The starting design is a 121-residue nanobody that lies across the strands and neighboring loops of its target, a DUF3168 domain-containing protein from Paraburkholderia. Nothing here is measured: structures and binding effects alike are computational predictions.

Target sequence: MSLKADIYAALVAILPNSHNVELPPDPTWPALVYTTHTDEESGWVMGGGYDLHTVTIAILGRDTDENTALRDQIVEAFEQMDDFLLVESEGDSNFEGAAAVYAYLIMIQLRTRRP

Starting design: EVQLVESGGGLVQPGGSLRLSCAASGFIFSIHIMYWVRQAPGKGLEWVSEIKPLGGKAKYPDSVKGRFTISRDNAKNTLYLQMNSLRPEDTAVYYCAKDNPGSSGIEDLYRGQGTLVTVSS

The predicted pose of the binder on its target:
Amino acid sequence: MSLKADIYAALVAILPNSHNVELPPDPTWPALVYTTHTDEESGWVMGGGYDLHTVTIAILGRDTDENTALRDQIVEAFEQMDDFLLVESEGDSNFEGAAAVYAYLIMIQLRTRRP
Amino acid sequence: EVQLVESGGGLVQPGGSLRLSCAASGFIFSIHIMYWVRQAPGKGLEWVSEIKPLGGKAKYPDSVKGRFTISRDNAKNTLYLQMNSLRPEDTAVYYCAKDNPGSSGIEDLYRGQGTLVTVSS
């Protein structure tokens, strides 16, 4: 029931070909690759604090219509999470790991309370 | 495998400018937070700048804010640091660094070999 497990489960439910940080050898497309970065944040409540998590998700694929459909499913899934804060940014990017593979990035912020 | 190669260092007078570059390979550059860190002679590592994957939201410590600008070009797998109004206390080896999920602290970031910047009259 960790946040990292929830992120992985959400992405794999959309596309089983989902990977943390690195692609496997001889990757297939489409694929999702993601990283998570956590910052401690002083709380705006007395005696509490929050962790701010930035989840960066790359949609890597050769079919831009398929990539757009994946983008919509990913955003919808994260918007349903209790910890969801916002989509910080998104857009086209580059991927040089394979010919004719397009990258679309989504940066999502989640926020969790510290006990 | 992972390679970060810094360039653009050199000797410059106080008040001068330099632009550092870092060529990245062996990892998916576009999904990583990237950093510049520096180490003055006989000192520990000091964080200099941070840029998120899609750019635009750079962070700087007060010691360099307004003088240094980090940028990235994800199409070229390249990170940049524009350094203006250089001071003698900016003298250091400058390292390009990437986040390393699962490790902690600035000392654990993956760094290149560095490029020496000397600010002296």

Numbering runs sequentially along each chain, without an antibody scheme. In the binder's CDR1, Ile28 rests against target Leu23, Val33 and Phe95, Ile31 against target Thr35, and Ile33 against target His37. In CDR2, Lys52, Pro53 and Leu54 gather around target Met107. Framework Ala75 meets target Asn94, and Pro101 of CDR3 meets target Val21.

Each step mutates the reference, the best binder so far. Mutations carry forward only when they improve on it.

## Step 1: Positions 31 and 52

We change isoleucine 31 to methionine and lysine 52 to glycine. Ile31 touches target Thr35, while Lys52 lies against target Met107 and forms a salt bridge with target Glu88. The resulting binder is predicted to underperform the reference. It cannot be placed reliably on the target, and neither mutation can be blamed alone.

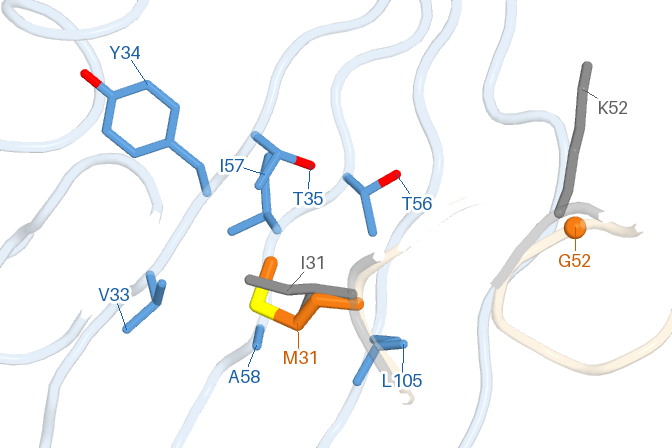
Isoleucine 31 to methionine and lysine 52 to glycine, with old side chains gray, new ones orange, and target residues, including Thr35 and Thr56, blue. The close-ups each come from a single predicted structure, whose polar contacts are dashed; the description keeps to bonds found in a majority of the models.

## Step 2: Positions 31 and 33

Isoleucine 31 to lysine and isoleucine 33 to asparagine replace the side chains on target Thr35 and His37. Compared with the reference, the pair produces far looser predicted binding. No dependable pose emerges. Burying charged or polar groups in place of hydrocarbon may be costly at either site.

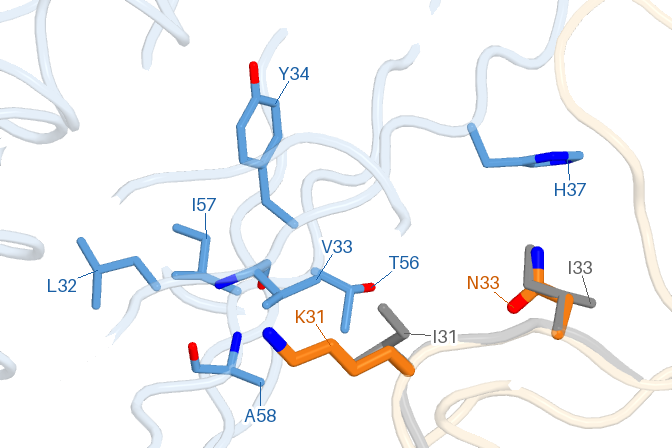
Isoleucine 31 to lysine and isoleucine 33 to asparagine, overlaid on the earlier pose, with target Val33, His37 and Thr56.

## Step 3: Positions 32 and 54

Next come histidine 32 to phenylalanine and leucine 54 to isoleucine. His32 grazes target Val21 and Thr35; Leu54 contacts target Ser89, Glu90, Leu105 and Met107. Predicted affinity improves over the reference, and both mutations are kept.

Phe32 settles against target Thr35, and Ile54 retains leucine's partners while adding a backbone hydrogen bond to target Ser89. In CDR3, Asp99 gains a hydrogen bond to target His37, and Pro101 leaves target Val21. This step alone cannot divide the credit.

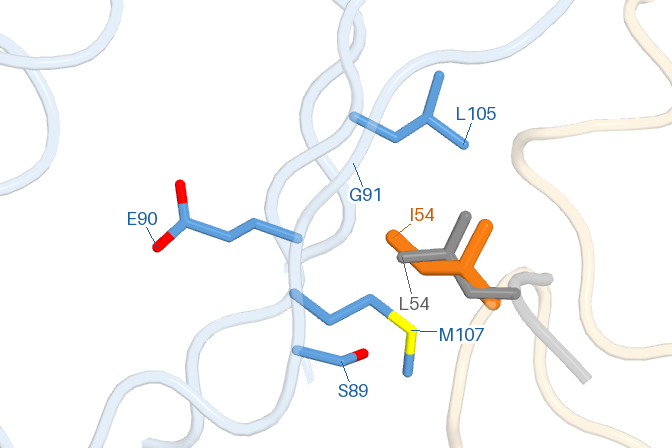
Leucine 54 to isoleucine, with target Ser89, Glu90, Leu105 and Met107.

## Step 4: Position 32

Phenylalanine 32 to serine exchanges the ring on target Thr35 for a small polar side chain. Predicted binding suffers greatly. The pose is uncertain, but a reasonable inference is that serine is too small to fill the ring's space.

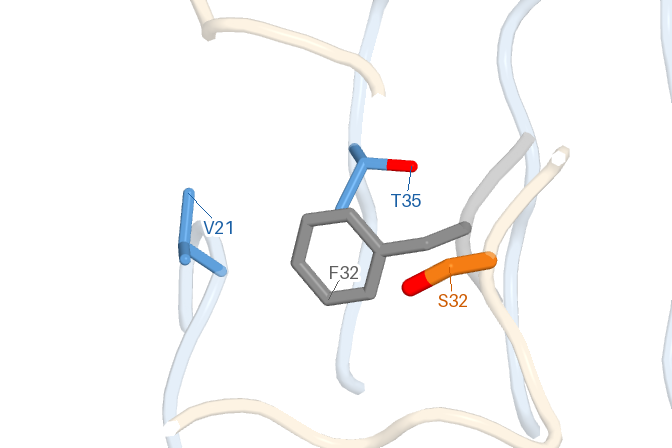
Phenylalanine 32 to serine, with target Val21 and Thr35.

## Step 5: Position 32

Phenylalanine 32 to histidine restores the original residue beside target Thr35, leaving binder Ile54 in place. This binder is computed to fall short of the reference. His32 only brushes target Val21 and Thr35, and binder Pro101 returns to that valine. The comparison isolates a benefit from Phe32, probably because its larger, nonpolar ring fits more snugly.

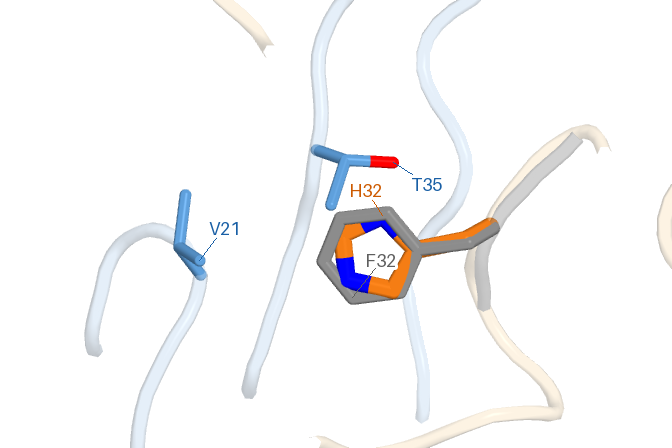
Phenylalanine 32 to histidine, with target Val21 and Thr35.

## Step 6: Position 30

Serine 30 to phenylalanine enlarges a CDR1 residue that skims target Ser93, Asn94 and Leu105. It produces tighter predicted binding than the reference and carries forward. The ring lies against target Asn94, Phe95, Ala103 and Leu105, apparently covering a largely hydrophobic patch that serine leaves open.

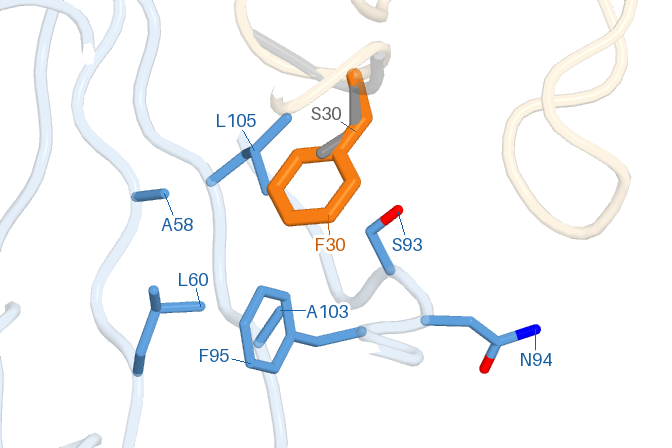
Serine 30 to phenylalanine, with target Asn94, Phe95, Ala103 and Leu105.

## Step 7: Position 28

Isoleucine 28 to methionine alters the contact with target Leu23 and Val33. Computed affinity shows no real departure from the reference, so isoleucine stays. Met28 adds target Glu22, while binder Phe30 trades target Asn94 for Ala58 and binder Ile31 loses target Val33. The gains and losses may cancel.

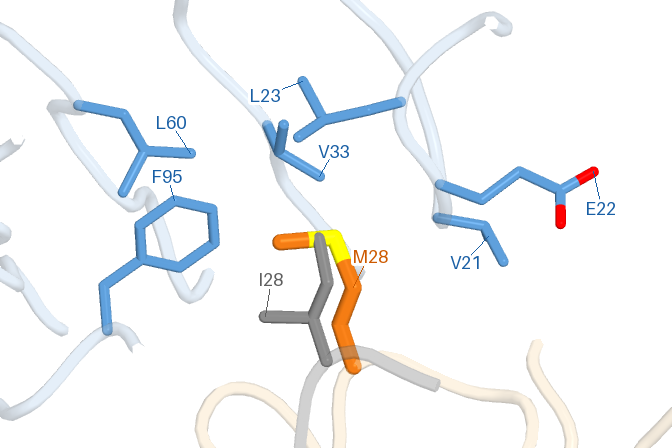
Isoleucine 28 to methionine, with target Glu22, Leu23 and Val33.

## Step 8: Positions 53 and 54

We combine proline 53 to tyrosine with isoleucine 54 to glutamine. Pro53 sits on target Thr56 and Met107, and Ile54 on target Ser89, Glu90, Leu105 and Met107. Modelled binding suffers severely. Tyr53 meets target Ser89 and Met107, Gln54 finds no lasting partner, and binder Phe30 loses target Asn94. Either mutation could be spoiling the fit of CDR2.

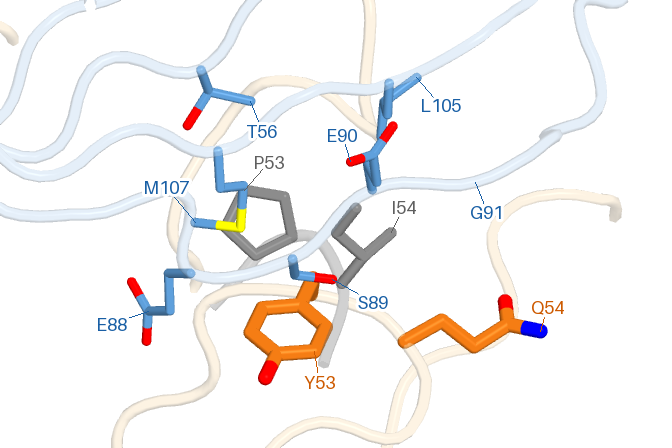
Proline 53 to tyrosine and isoleucine 54 to glutamine, with target Thr56, Ser89 and Met107.

## Step 9: Position 33

Isoleucine 33 to threonine makes the side chain on target His37 smaller and more polar. The binder is predicted to trail the reference by a wide margin.

Thr33 still touches that histidine, but binder Asp99 no longer rests against it. Binder Lys52 also loses its salt bridge, and binder Glu50 approaches the similarly charged target Asp39. Isoleucine's bulk may therefore help seat the wider interface.

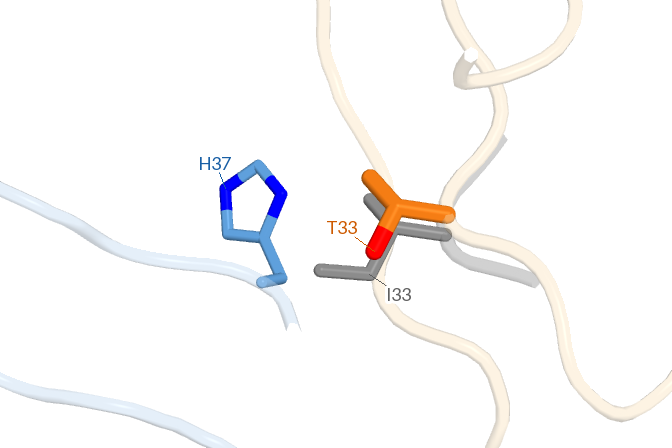
Isoleucine 33 to threonine, with target His37.

## Step 10: Position 28

Isoleucine 28 to leucine moves the branch point of the side chain on target Leu23 and Val33. This gives tighter computed binding and becomes the reference. Leu28 adds target Glu22, while binder Phe30 gains target Ala58 and Leu60 and releases Asn94. Binder Ile31 loses a backbone hydrogen bond to target Thr35.

Methionine reaches the same partners without benefit, so those contacts alone do not explain the gain. Leucine's shape may let Phe30 sit better.

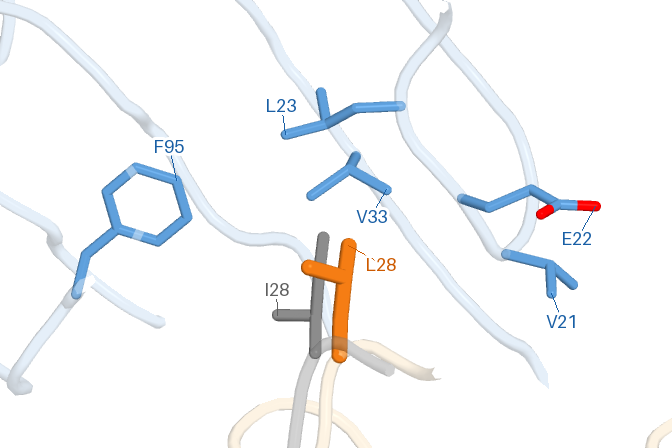
Isoleucine 28 to leucine, with target Glu22, Leu23 and Val33.

## Step 11: Positions 30 and 105

Phenylalanine 30 to serine accompanies glycine 105 to arginine. Phe30 covers target Ala58, Leu60, Phe95 and Leu105; binder Gly105, in CDR3, has no stable contact. Predicted affinity declines from the reference.

Ser30 makes only glancing contacts and Arg105 stays unengaged. Losing the ring is the likelier cause, despite added contacts from binder Leu28 and Ile31, though the mutations are not separated here.

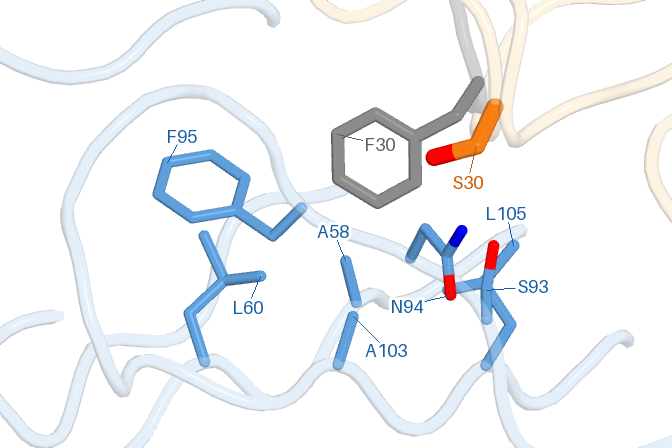
Phenylalanine 30 to serine, with target Ala58, Leu60, Phe95 and Leu105.

## Step 12: Position 104

Serine 104 to asparagine changes a CDR3 residue with no regular partner on the target. Predicted binding is essentially unaffected, and serine stays. Asn104 just reaches target Thr38 and Glu40, presumably too lightly to matter.

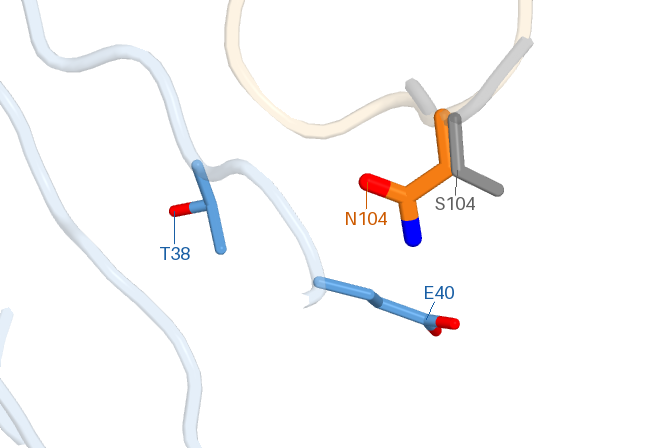
Serine 104 to asparagine, with target Thr38 and Glu40.

## Step 13: Position 30

Phenylalanine 30 to tyrosine adds a hydroxyl to the ring on target Ala58, Leu60, Phe95 and Leu105. This binder is expected to underperform the reference. Tyr30 keeps target Phe95 and Leu105 but loses Ala58 and Leu60, although binder Ile31 regains its hydrogen bond. The hydroxyl probably fits poorly on this nonpolar surface.

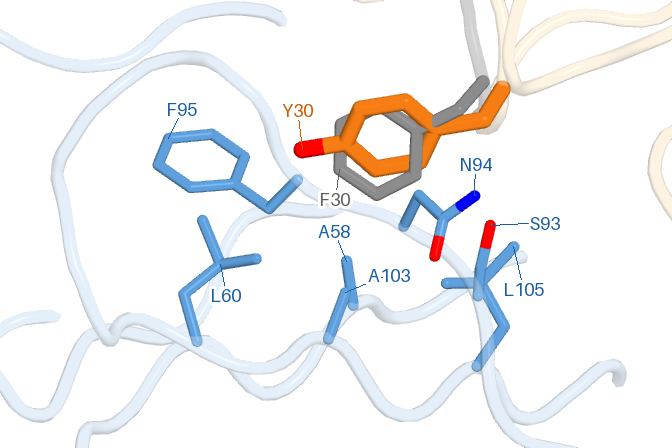
Phenylalanine 30 to tyrosine, with target Ala58, Leu60, Phe95 and Leu105.

## Step 14: Positions 52 and 105

We pair lysine 52 to leucine with glycine 105 to arginine. Lys52 touches target Met107 and pairs with the charge of target Glu88; binder Gly105 is unengaged. The mutations produce about equivalent predicted binding, and neither is kept.

Leu52 preserves the packing against both partners, binder Lys57 takes over the salt bridge, and Arg105 finds no lasting contact. The neighboring lysine may compensate for the lost charge.

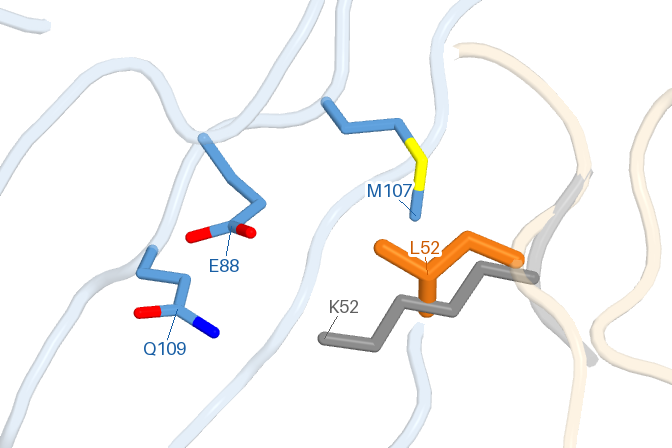
Lysine 52 to leucine, with target Glu88, Met107 and Gln109.

## Step 15: Position 31

Isoleucine 31 to leucine reshapes a side chain on target Thr35. Modelled affinity stays level with the reference, which keeps isoleucine. Leu31 additionally reaches target Val33, Tyr34 and Thr56, but binder Phe30 loses target Leu60. One residue's gain may come at its neighbor's expense.

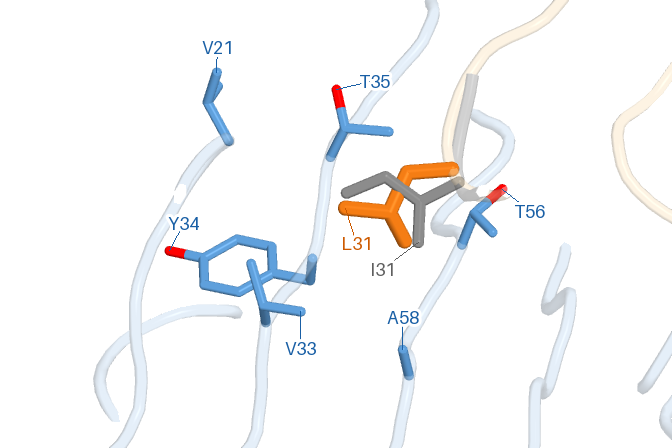
Isoleucine 31 to leucine, with target Val33, Tyr34, Thr35 and Thr56.

## Step 16: Positions 30 and 54

Phenylalanine 30 to serine comes with isoleucine 54 to lysine. Phe30 occupies the patch around target Phe95, while Ile54 contacts target Glu90, Leu105 and Met107 and hydrogen bonds through its backbone to target Ser89. Predicted binding suffers heavily. There is no trustworthy pose to inspect, but giving up hydrophobic contact in both loops is a plausible cause.

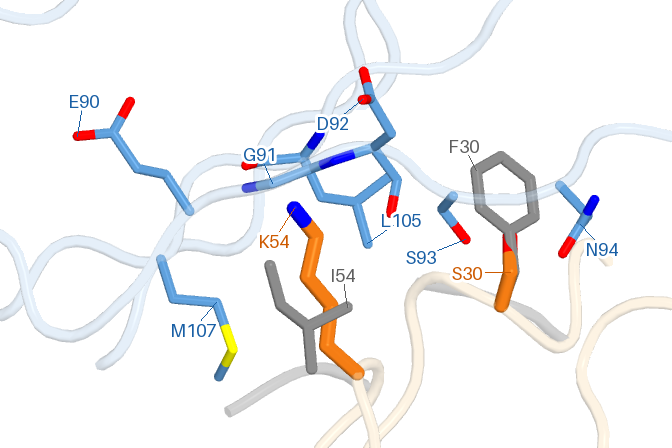
Phenylalanine 30 to serine and isoleucine 54 to lysine, overlaid on the earlier pose, with target Glu90, Leu105 and Met107.

## Step 17: Position 102

Glycine 102 to arginine alters a CDR3 residue in faint contact with Lys4, on a target helix. The binder is predicted to roughly match the reference, so glycine remains. Arg102 holds no persistent contact and may simply point into solvent.

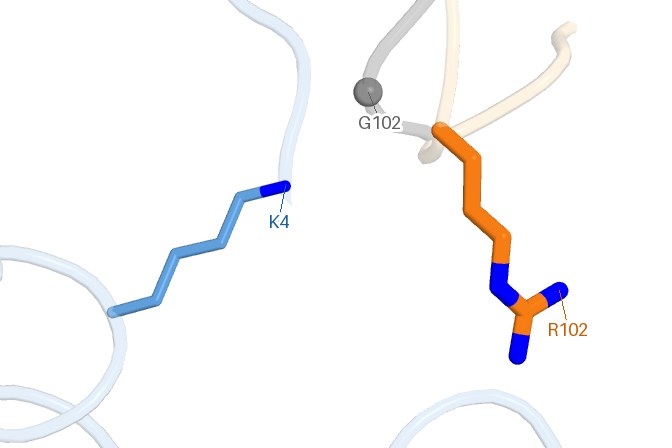
Glycine 102 to arginine, with target Lys4.

## Step 18: Position 53

Proline 53 to tyrosine, now alone, replaces the ring on target Thr56 and Met107. It produces much looser computed binding than the reference. Tyr53 trades target Thr56 for Ser89, and binder Ile54 loses target Met107, though binder Ile31 recovers its hydrogen bond. Compact, rigid proline probably shapes the loop so that its neighbor fits too.

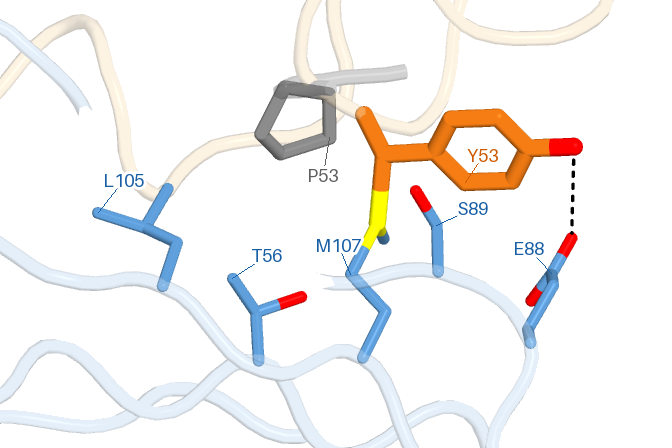
Proline 53 to tyrosine, with target Thr56, Ser89 and Met107.

## Step 19: Position 28

Leucine 28 to histidine changes the residue against target Glu22, Leu23 and Val33. Expected affinity declines from the reference. His28 hydrogen bonds to the backbone of target Leu23 but loses target Val33, which isoleucine, methionine and leucine all reach. The new bond seemingly does not repay the lost hydrophobic contact.

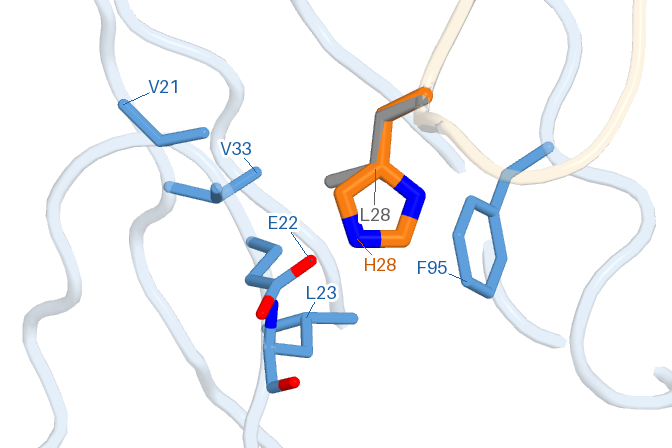
Leucine 28 to histidine, with target Glu22, Leu23 and Val33.

## What the target wants

The best design is that of step 10, carrying isoleucine 28 to leucine, serine 30 to phenylalanine, histidine 32 to phenylalanine and leucine 54 to isoleucine. It is predicted to bind far better than the start, with moderate confidence in the modelled interface.

Final design: EVQLVESGGGLVQPGGSLRLSCAASGFLFFIFIMYWVRQAPGKGLEWVSEIKPIGGKAKYPDSVKGRFTISRDNAKNTLYLQMNSLRPEDTAVYYCAKDNPGSSGIEDLYRGQGTLVTVSS

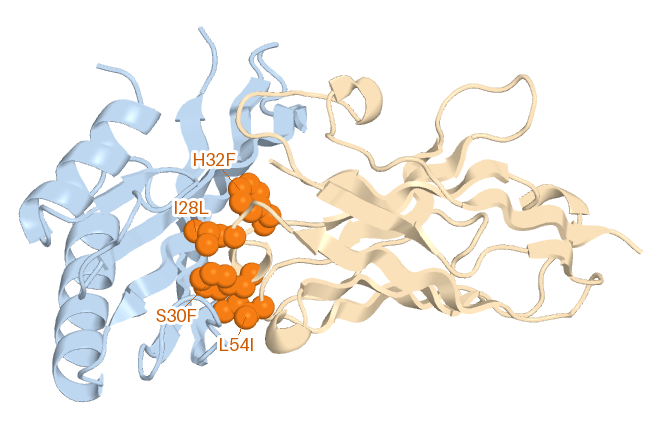
The final complex, with the target pale blue, the binder pale orange and side chains that differ from the start as orange spheres.

The predictions favor a closely fitted hydrophobic surface built from CDR1 and CDR2. In CDR1, that means leucine at 28 against target Leu23 and Val33, and phenylalanine at 30 over target Ala58, Leu60, Phe95 and Leu105. Target Thr35 is best served by phenylalanine at 32 and either isoleucine or leucine at 31. Target His37 is met by binder Ile33 and a hydrogen bond from binder Asp99.

In CDR2, the predictions favor proline at 53 and a branched hydrophobic residue at 54 around target Met107, although isoleucine's advantage over leucine is never isolated. Position 52 appears to accept lysine or leucine, with a binder lysine pairing with target Glu88 in both cases.

The mutations tried at CDR3 positions 102, 104 and 105 show no evident benefit. The predictions argue against tyrosine at 30 or 53, and against small or polar replacements for the hydrophobic side chains that carry the interface.